The antibody Fv covered a largely helical surface of phosphoribosyl-ATP pyrophosphatase from Actinomycetota. That surface combined a hydrophobic patch around the N-terminus, a polar loop running into a helix, and a cluster of glutamates bordered by nonpolar side chains.

Target sequence: MTFEELYNLLEQKKLANPDESNSAMYLALGSSAIGKKVLEEAAESWMAAEFESKENTCAEIAQLLYWTALLAVSANISLEELQNEL

Starting Fv: VH: QVQLVQSGAEVKKPGASVKVSCRASGYSITDNPLSWVRQAPGQGLEWMGWIYAESGKSDYSQKLQGRVTMTTDTSTNTVYMELRTLQSDDTAVYYCARDDSVAEVLSGLRGRGVWGQGTTVTVSS VL: DVVMTQSPLSLPVTLGQPASISCRSSQSLVEGFGIRLLNWFQQGPGQSPRRLIYKASRRASGVPDRFSGSGSGTDFTLKISRVEAEDVGVYYCMQTAKMPRTFGGGTKVEIK

In silico complex, binder last:
């Protein structure tokens, strides 16, 4: 799955039933709940990079990318808008 | 240190209501959603629902929808679970639980979560 | 609701021997970039449950390395490489992929 594919999937989750997936549930909870997950996953990524395997670090960074994408979607940022800042 | 301390045991008759409290210390209940889980005697664990104090949003299991209400009091850092129209099969130990926060991850307490000690509710006629 | 099926329901084991517990879900528990939304809990006699494994394979802090989790999709396994006396209790899997969150029925581990 590419980042673009993930982003599009998460945008579809904005309209989904919150019971349908963890992503849809967090979108219903709002950006504050999602932002706290971003901070948590950033900490997991840092600790993995310092103390764990390359495999664990890669997995945690991928999950950080997921949570940051979900945060952006919750803030109504399109992928194009986000990409314009890179 | 993060703790969840629950109210004491309750004995109720069918048709009554019970309200169990879960008082947090060492963190603010606005930091993370808090869940309630129950366990009938000799049975497995059943997830009841959760509440996010910051937004006031909650989500309940379909089985309990309409009979359960979760509320918060941020001034006392306490979450409440009220179960109405009690039946004998509501007899259980009721737990509150929270997942890790950033502080636990950075302090090396990752993945364990925090659970209350449990509250026994007995419903008998 | 996502149905979580554990096997075996009872697992008598000799001290020092391996143990393996299966958890099967009625729906995939994988989301996002391969996030596996499956947890394992242990409940000792008279105690609150404790999480052993999160994200299918990550050990919680303080959990001995004799515990390992594996699996993806709908099939997950908890292994104890050498059972010790303190491992007695009931083990539950729990999914967080869909609401409501659901537990497996439990596996009672006992020393025979």
């Amino acid at each position: 799955m590419t980042f673009e594919e993930l982003y599009n999937l998460l945008e579809q989750k904005k309209l989904a039933n919150p019971d349908e997936s963890n992503s849809a549930m967090y979108l219903a909870l709002g950006s504050s709940a999602i932002g706290k997950k971003v901070l948590e996953e950033a900490a997991e990524s840092w600790m993995a990079a310092e103390f764990e395997s390359k495999e664990n670090t890669c997995a945690e960074i991928a999950q950080l990318l997921y949570w940051t994408a979900l945060l952006a979607v919750s803030a109504n940022i399109s992928l194009e808008e986000l990409q314009n800042e890179l | 240190q993060v703790q969840l301390v629950q109210s004491g045991a309750e004995v109720k008759k069918p048709g009554a209501s019970v309200k169990v409290s879960c008082r947090a210390s060492g963190y603010s209940i606005t930091d993370n959603p808090l869940s309630w889980v129950r366990q009938a005697p000799g049975q497995g664990l059943e997830w009841m629902g959760w509440i996010y104090a910051e937004s006031g949003k909650s989500d309940y299991s379909q089985k309990l929808q309409g009979r359960v209400t979760m509320t918060t009091d941020t001034s006392t850092n306490t979450v409440y679970m009220e179960l109405r129209t009690l039946q004998s099969d509501d007899t259980a130990v009721y737990y509150c639980a929270r997942d890790d926060s950033v502080a636990e991850v950075l302090s090396g307490l990752r993945g364990r979560g925090v659970w209350g000690q449990g509250t026994t509710v007995t419903v008998s006629s | 609701d996502v149905v979580m099926t554990q096997s075996p329901l009872s697992l008598p084991v000799t001290l020092g021997q391996p143990a393996s517990i299966s958890c099967r879900s009625s729906q995939s528990l994988v989301e996002g970039f391969g996030i596996r939304l499956l947890n394992w809990f242990q409940q000792g006699p008279g105690q609150s449950p404790r999480r052993l494994i999160y994200k299918a394979s990550r050990r919680a802090s303080g959990v001995p390395d004799r515990f390992s989790g594996s699996g993806s999709g709908t099939d997950f396994t908890l292994k104890i490489s050498r059972v010790e006396a303190e491992d007695v209790g009931v083990y539950y899997c729990m999914q967080t992929a869909k609401m409501p969150r659901t537990f497996g029925g439990g596996t009672k581990v006992e020393i025979k």

All structures and binding outcomes here were predicted in silico from a model's assessment of the interface, and none was measured. Binder residues are marked HC (heavy chain) or LC (light chain), and target residues have no prefix. Numbering is sequential along each chain, not by an antibody scheme. Each variant was made from, and compared with, the best design so far, called the parent.

## Variant 1

HC Y52I with LC I35Y performed about as well as the parent in silico and was not kept. In CDR-H2, isoleucine still touched L29 but lost the tyrosine's packing on A33 and its hydrogen bond to K36. The new CDR-L1 tyrosine retained Q63, while contact with Y66 passed to LC F33.

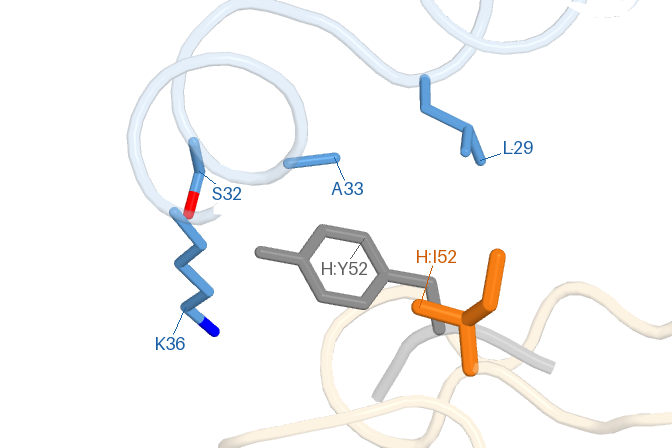
HC Y52I, with the old side chain in gray, the new one in orange and target residues L29, S32, A33 and K36 in blue. The close-ups each come from a single predicted structure, whose polar contacts are dashed; the discussion ignores those that don't recur across predictions.

## Variant 2

HC D31Q and HC K57F together left predicted performance essentially unchanged, so the parent stayed. Either residue at HC 31 only grazed K36. Phenylalanine gave up the lysine's hydrogen bond to the A28 backbone but still lay against L29, suggesting that this bond was dispensable.

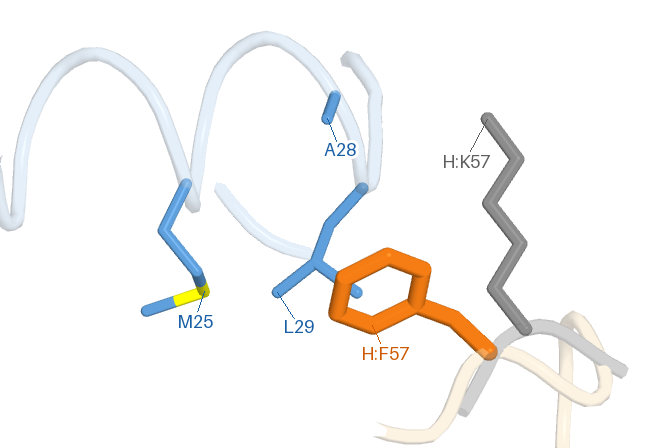
HC K57F beside target residues M25, A28 and L29.

## Variant 3

HC P33I outperformed the parent in silico and was carried forward. The CDR-H1 proline had brushed L29, and isoleucine lightly touched M25 as well. Elsewhere, HC Y52 gained a hydrogen bond to S32 and LC Y54 lost one to E44. A branched hydrophobic residue may have suited this nonpolar spot, though such faint contacts offered only a partial explanation.

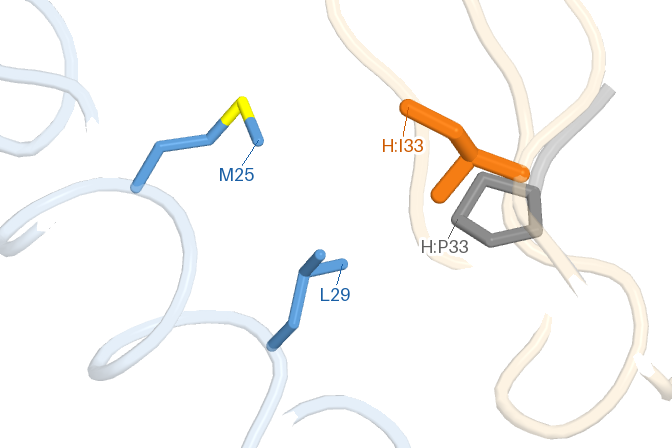
HC P33I near target residues M25 and L29.

## Variant 4

LC K98Y came out level with the parent in silico and was set aside. The CDR-L3 lysine had donated a hydrogen bond to the E20 backbone, whereas tyrosine scarcely reached that residue. In this parent, the bond apparently counted for little.

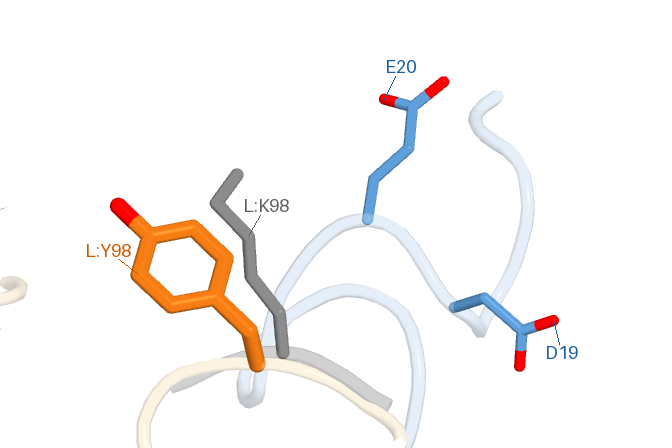
LC K98Y with target residues D19 and E20.

## Variant 5

LC I35V made no appreciable difference in silico and was not adopted. The shorter valine held on to Q63 but no longer reached Y66, and LC K55 lost its hydrogen bond and packing with Q63.

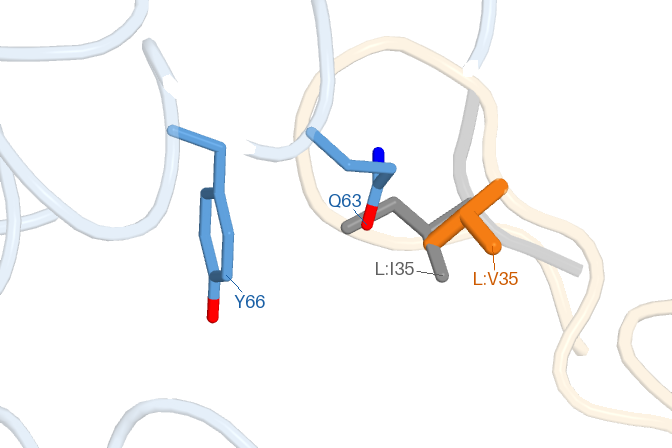
LC I35V next to target residues Q63 and Y66.

## Variant 6

LC E31T underperformed in silico and was dropped. Glutamate had nestled against N22 and S23, hydrogen bonding to their backbone and to the S23 side chain. Threonine made no lasting contact, and the pose shifted, bringing HC V102 and HC E104 to this site. Threonine probably lacked the reach and acceptor groups to replace the carboxylate at the start of this helix.

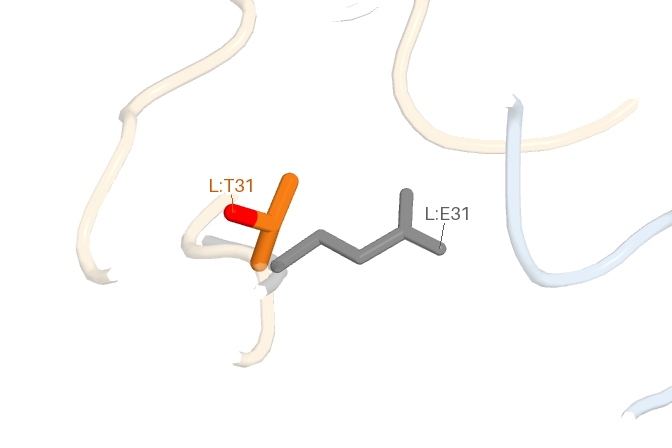
LC E31T with the old binder laid onto the new pose and no target residue near enough to draw.

## Variant 7

With HC Y52S and HC V105Y, the design roughly matched the parent in silico and did not replace it. Serine lost the hydrogen bonds to S32 and K36 and nearly all packing. At HC 105, tyrosine lay on E40 and E44, where valine had covered A43 and E44. New contacts to K36 from HC D31 and HC V102 may have offset the losses.

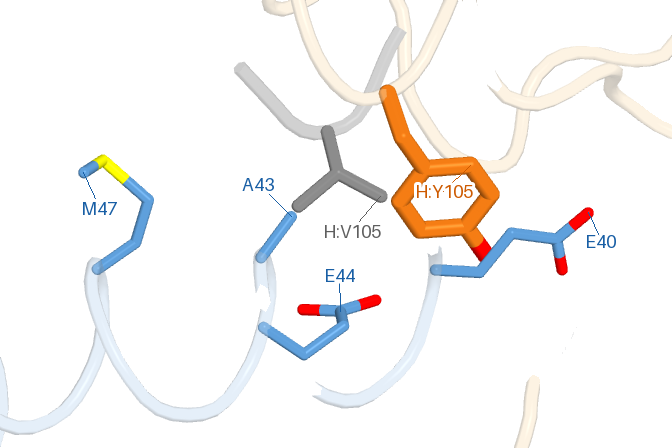
HC V105Y among target residues E40, A43, E44 and M47.

## Variant 8

HC S58T plus LC I35M outperformed in silico, and both mutations entered the parent. HC 58 had no stable target contact before or after. Methionine rested on Y66, where isoleucine had touched Q63 and Y66. Its flexible chain may have fitted the aromatic ring better, but the contacts did not clearly explain the gain, and neither mutation was tested alone.

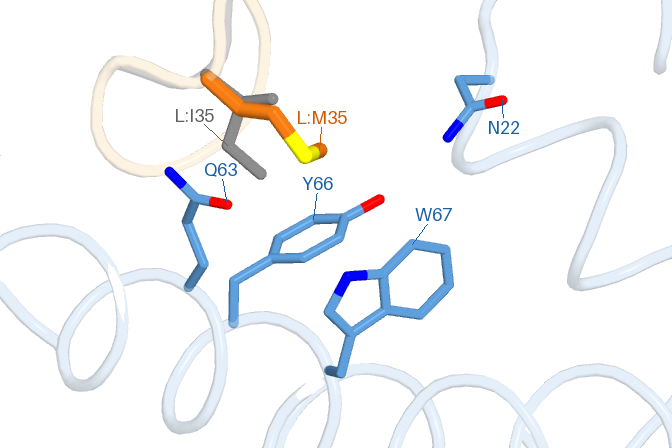
LC I35M with target residues N22, Q63, Y66 and W67.

## Variant 9

The pairing of LC F33L and LC L37Y underperformed the parent in silico and was discarded. Phenylalanine had sat in the patch formed by M1, T2, F3, L6, A62 and L65, whereas leucine met only Y66. At LC 37, packing on N22 became a hydrogen bond. Lost hydrophobic burial was a plausible cause, though this variant could not separate the mutations.

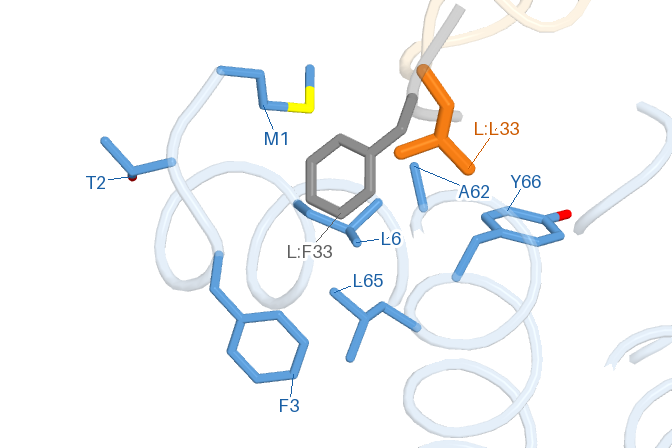
LC F33L with target residues M1, T2, F3, L6, A62, L65 and Y66.

## Variant 10

Combining HC G56D with LC A97Y gave a design that outperformed in silico and became the parent. HC 56 made no persistent contact in either form. LC Y97 preserved the main-chain hydrogen bond with N22 and added packing on S21, while LC E31 gained a salt bridge to K13. Fuller coverage of the polar loop may have outweighed a new close approach between HC D100 and the like-charged E40, although neither mutation could be credited separately.

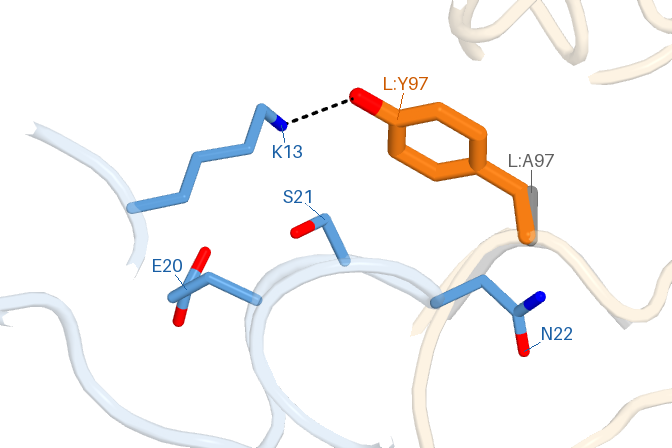
LC A97Y beside target residues K13, E20, S21 and N22.

## Variant 11

HC I33S with LC R58G underperformed in silico, leaving the parent in place. Serine lost the packing that HC I33 by then made on Y26 and L29. Glycine erased the CDR-L2 arginine's salt bridges to E44, E52 and E60. The cost could have come from the missing nonpolar contact, the missing positive charge or both.

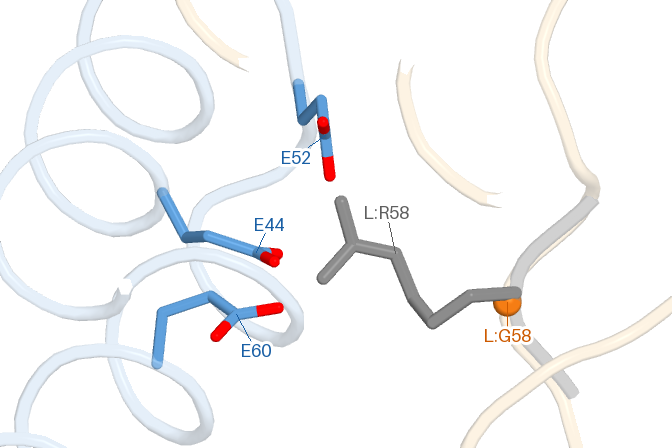
LC R58G facing target residues E44, E52 and E60.

## Variant 12

HC L106Y and LC R101L were jointly on a par with the parent in silico and were not retained. The CDR-H3 leucine had leaned on A43 and W46; tyrosine instead contacted L39 and A43 and hydrogen bonded to the L39 backbone. LC 101 lost its hydrogen bond to N22. These changes may have been minor, or may have cancelled out.

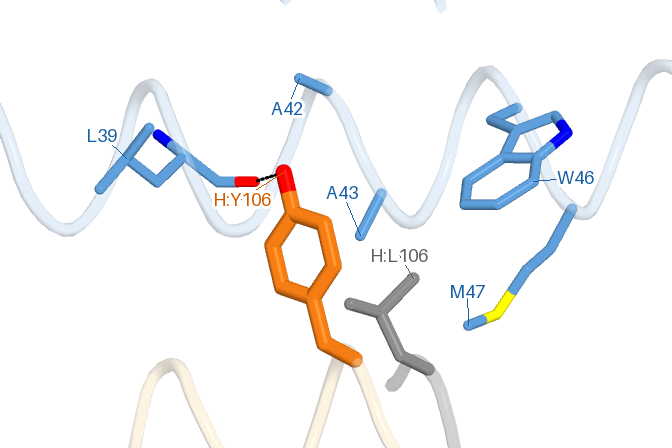
HC L106Y among target residues L39, A42, A43, W46 and M47.

## Variant 13

HC Y52R together with LC G32L underperformed severely in silico and was rejected. The Fv could not be placed reliably, so its new contacts were unknown. Previously, HC Y52 had engaged L29, S32, A33 and K36, and LC G32 had skimmed M1, L6 and Y66. Arginine might have been repelled by K36, or leucine might have crowded CDR-L1.

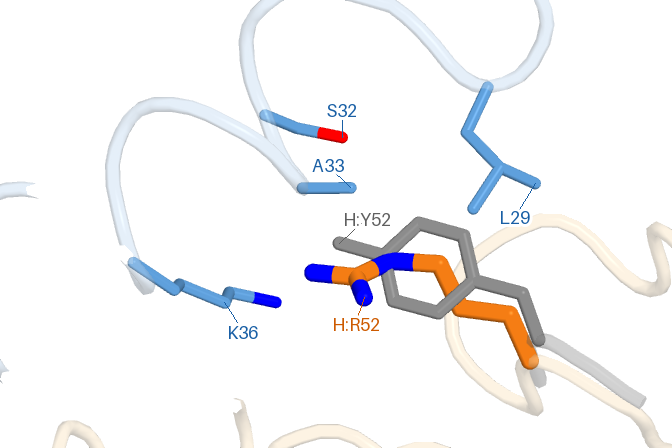
HC Y52R laid onto the earlier design's pose, with target residues L29, S32, A33 and K36.

## Variant 14

LC K98H underperformed the parent by a wide margin in silico and was not kept. In this parent, lysine packed against E20 and formed a salt bridge with it. Histidine, shorter and mostly neutral, only grazed D19 and E20, and LC E31 lost its packing on N22 and S23. The lysine may have mattered more than in variant 4, when there was no salt bridge to lose.

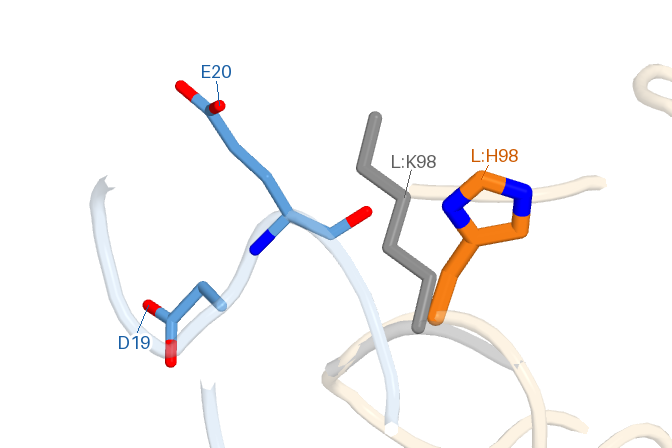
LC K98H near target residues D19 and E20.

## Variant 15

On its own, LC F33L underperformed in silico, so phenylalanine stayed. Leucine reached M1, L6 and A62 but lost T2, F3 and L65. This isolated a mutation from variant 9 and suggested that the broad aromatic ring filled the patch better than a smaller aliphatic group.

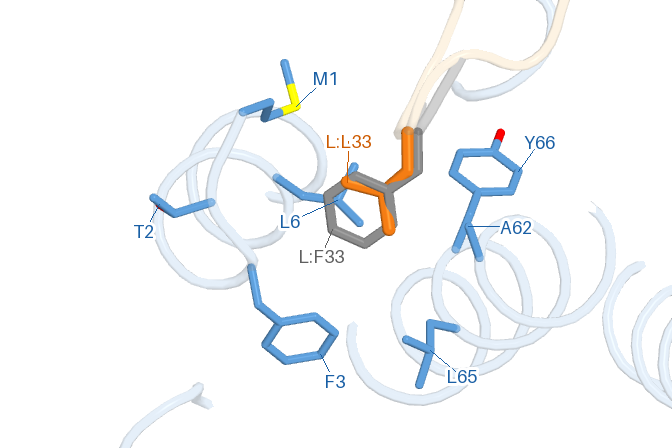
LC F33L against target residues M1, T2, F3, L6, A62, L65 and Y66.

## Variant 16

The design carrying HC K57F and LC E31A greatly underperformed in silico and was dropped. HC F57 again kept L29 and lost the bond to A28. Alanine at LC 31 abolished the salt bridge to K13 and the contacts with N22 and S23. Since HC K57F had been tolerated in variant 2 and LC E31T had hurt alone, losing the glutamate was the likelier cause.

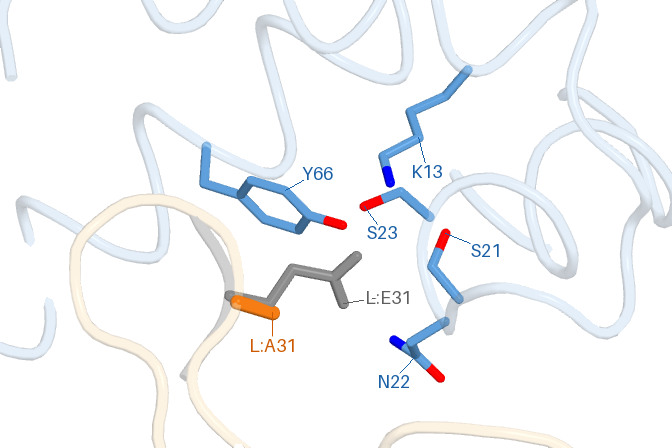
LC E31A with target residues K13, S21, N22, S23 and Y66.

## Variant 17

HC Y52H plus HC R110Y neither outperformed nor underperformed in silico, and the parent stood. Of the tyrosine's contacts, histidine kept only L29. At HC 110, salt bridges to E44 and E52 gave way to a glancing contact with E44. New packing elsewhere, including LC M35 on W67, and the separation of HC D100 from E40 may have compensated.

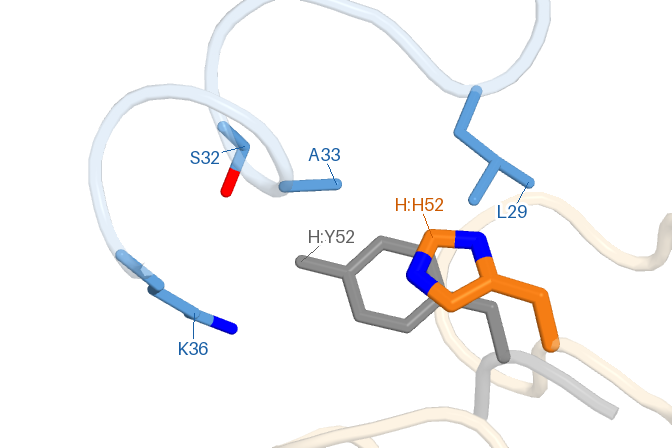
HC Y52H beside target residues L29, S32, A33 and K36.

## Variant 18

HC A103E with LC K98Y underperformed in silico and was not carried forward. Neither residue at HC 103 held a target contact. Tyrosine at LC 98 lay against E20 without the salt bridge, and LC E31 again lost its packing on N22 and S23. The resemblance to variant 14 pointed to the lysine, though adding negative charge near an acidic target may also have contributed.

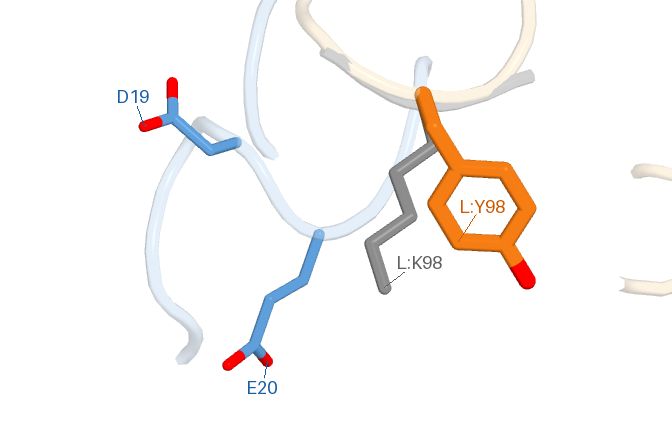
LC K98Y alongside target residues D19 and E20.

## Final design and target preferences

The best design was variant 10, which carried HC P33I, HC G56D, HC S58T, LC I35M and LC A97Y. It far outperformed the starting Fv in silico, and its interface was predicted with confidence.

Final Fv: VH: QVQLVQSGAEVKKPGASVKVSCRASGYSITDNILSWVRQAPGQGLEWMGWIYAESDKTDYSQKLQGRVTMTTDTSTNTVYMELRTLQSDDTAVYYCARDDSVAEVLSGLRGRGVWGQGTTVTVSS VL: DVVMTQSPLSLPVTLGQPASISCRSSQSLVEGFGMRLLNWFQQGPGQSPRRLIYKASRRASGVPDRFSGSGSGTDFTLKISRVEAEDVGVYYCMQTYKMPRTFGGGTKVEIK

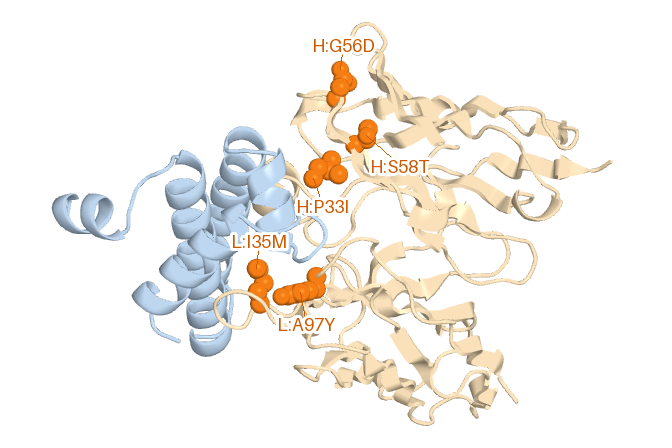
The whole final complex, with the target in pale blue, the binder in pale orange and side chains that differ from the start as orange spheres.

The clearest predicted preferences lay in the light chain: glutamate at LC 31 to engage K13, N22 and S23, phenylalanine at LC 33 to fill the N-terminal hydrophobic patch, and lysine at LC 98 once it could pair with E20. The predictions also favored isoleucine at HC 33, beside Y26 and L29. Methionine at LC 35, tyrosine at LC 97 and arginine at LC 58, facing the glutamate cluster, were supported only by paired mutations.

The heavy-chain contacts appeared more forgiving, as paired variants tolerated isoleucine, serine or histidine at HC 52 and aromatic residues at HC 57, HC 105, HC 106 and HC 110. The predictions argued against shortening LC E31, shrinking LC F33 or removing the charge from a salt-bridged LC K98, and against combining HC I33S with LC R58G or HC Y52R with LC G32L.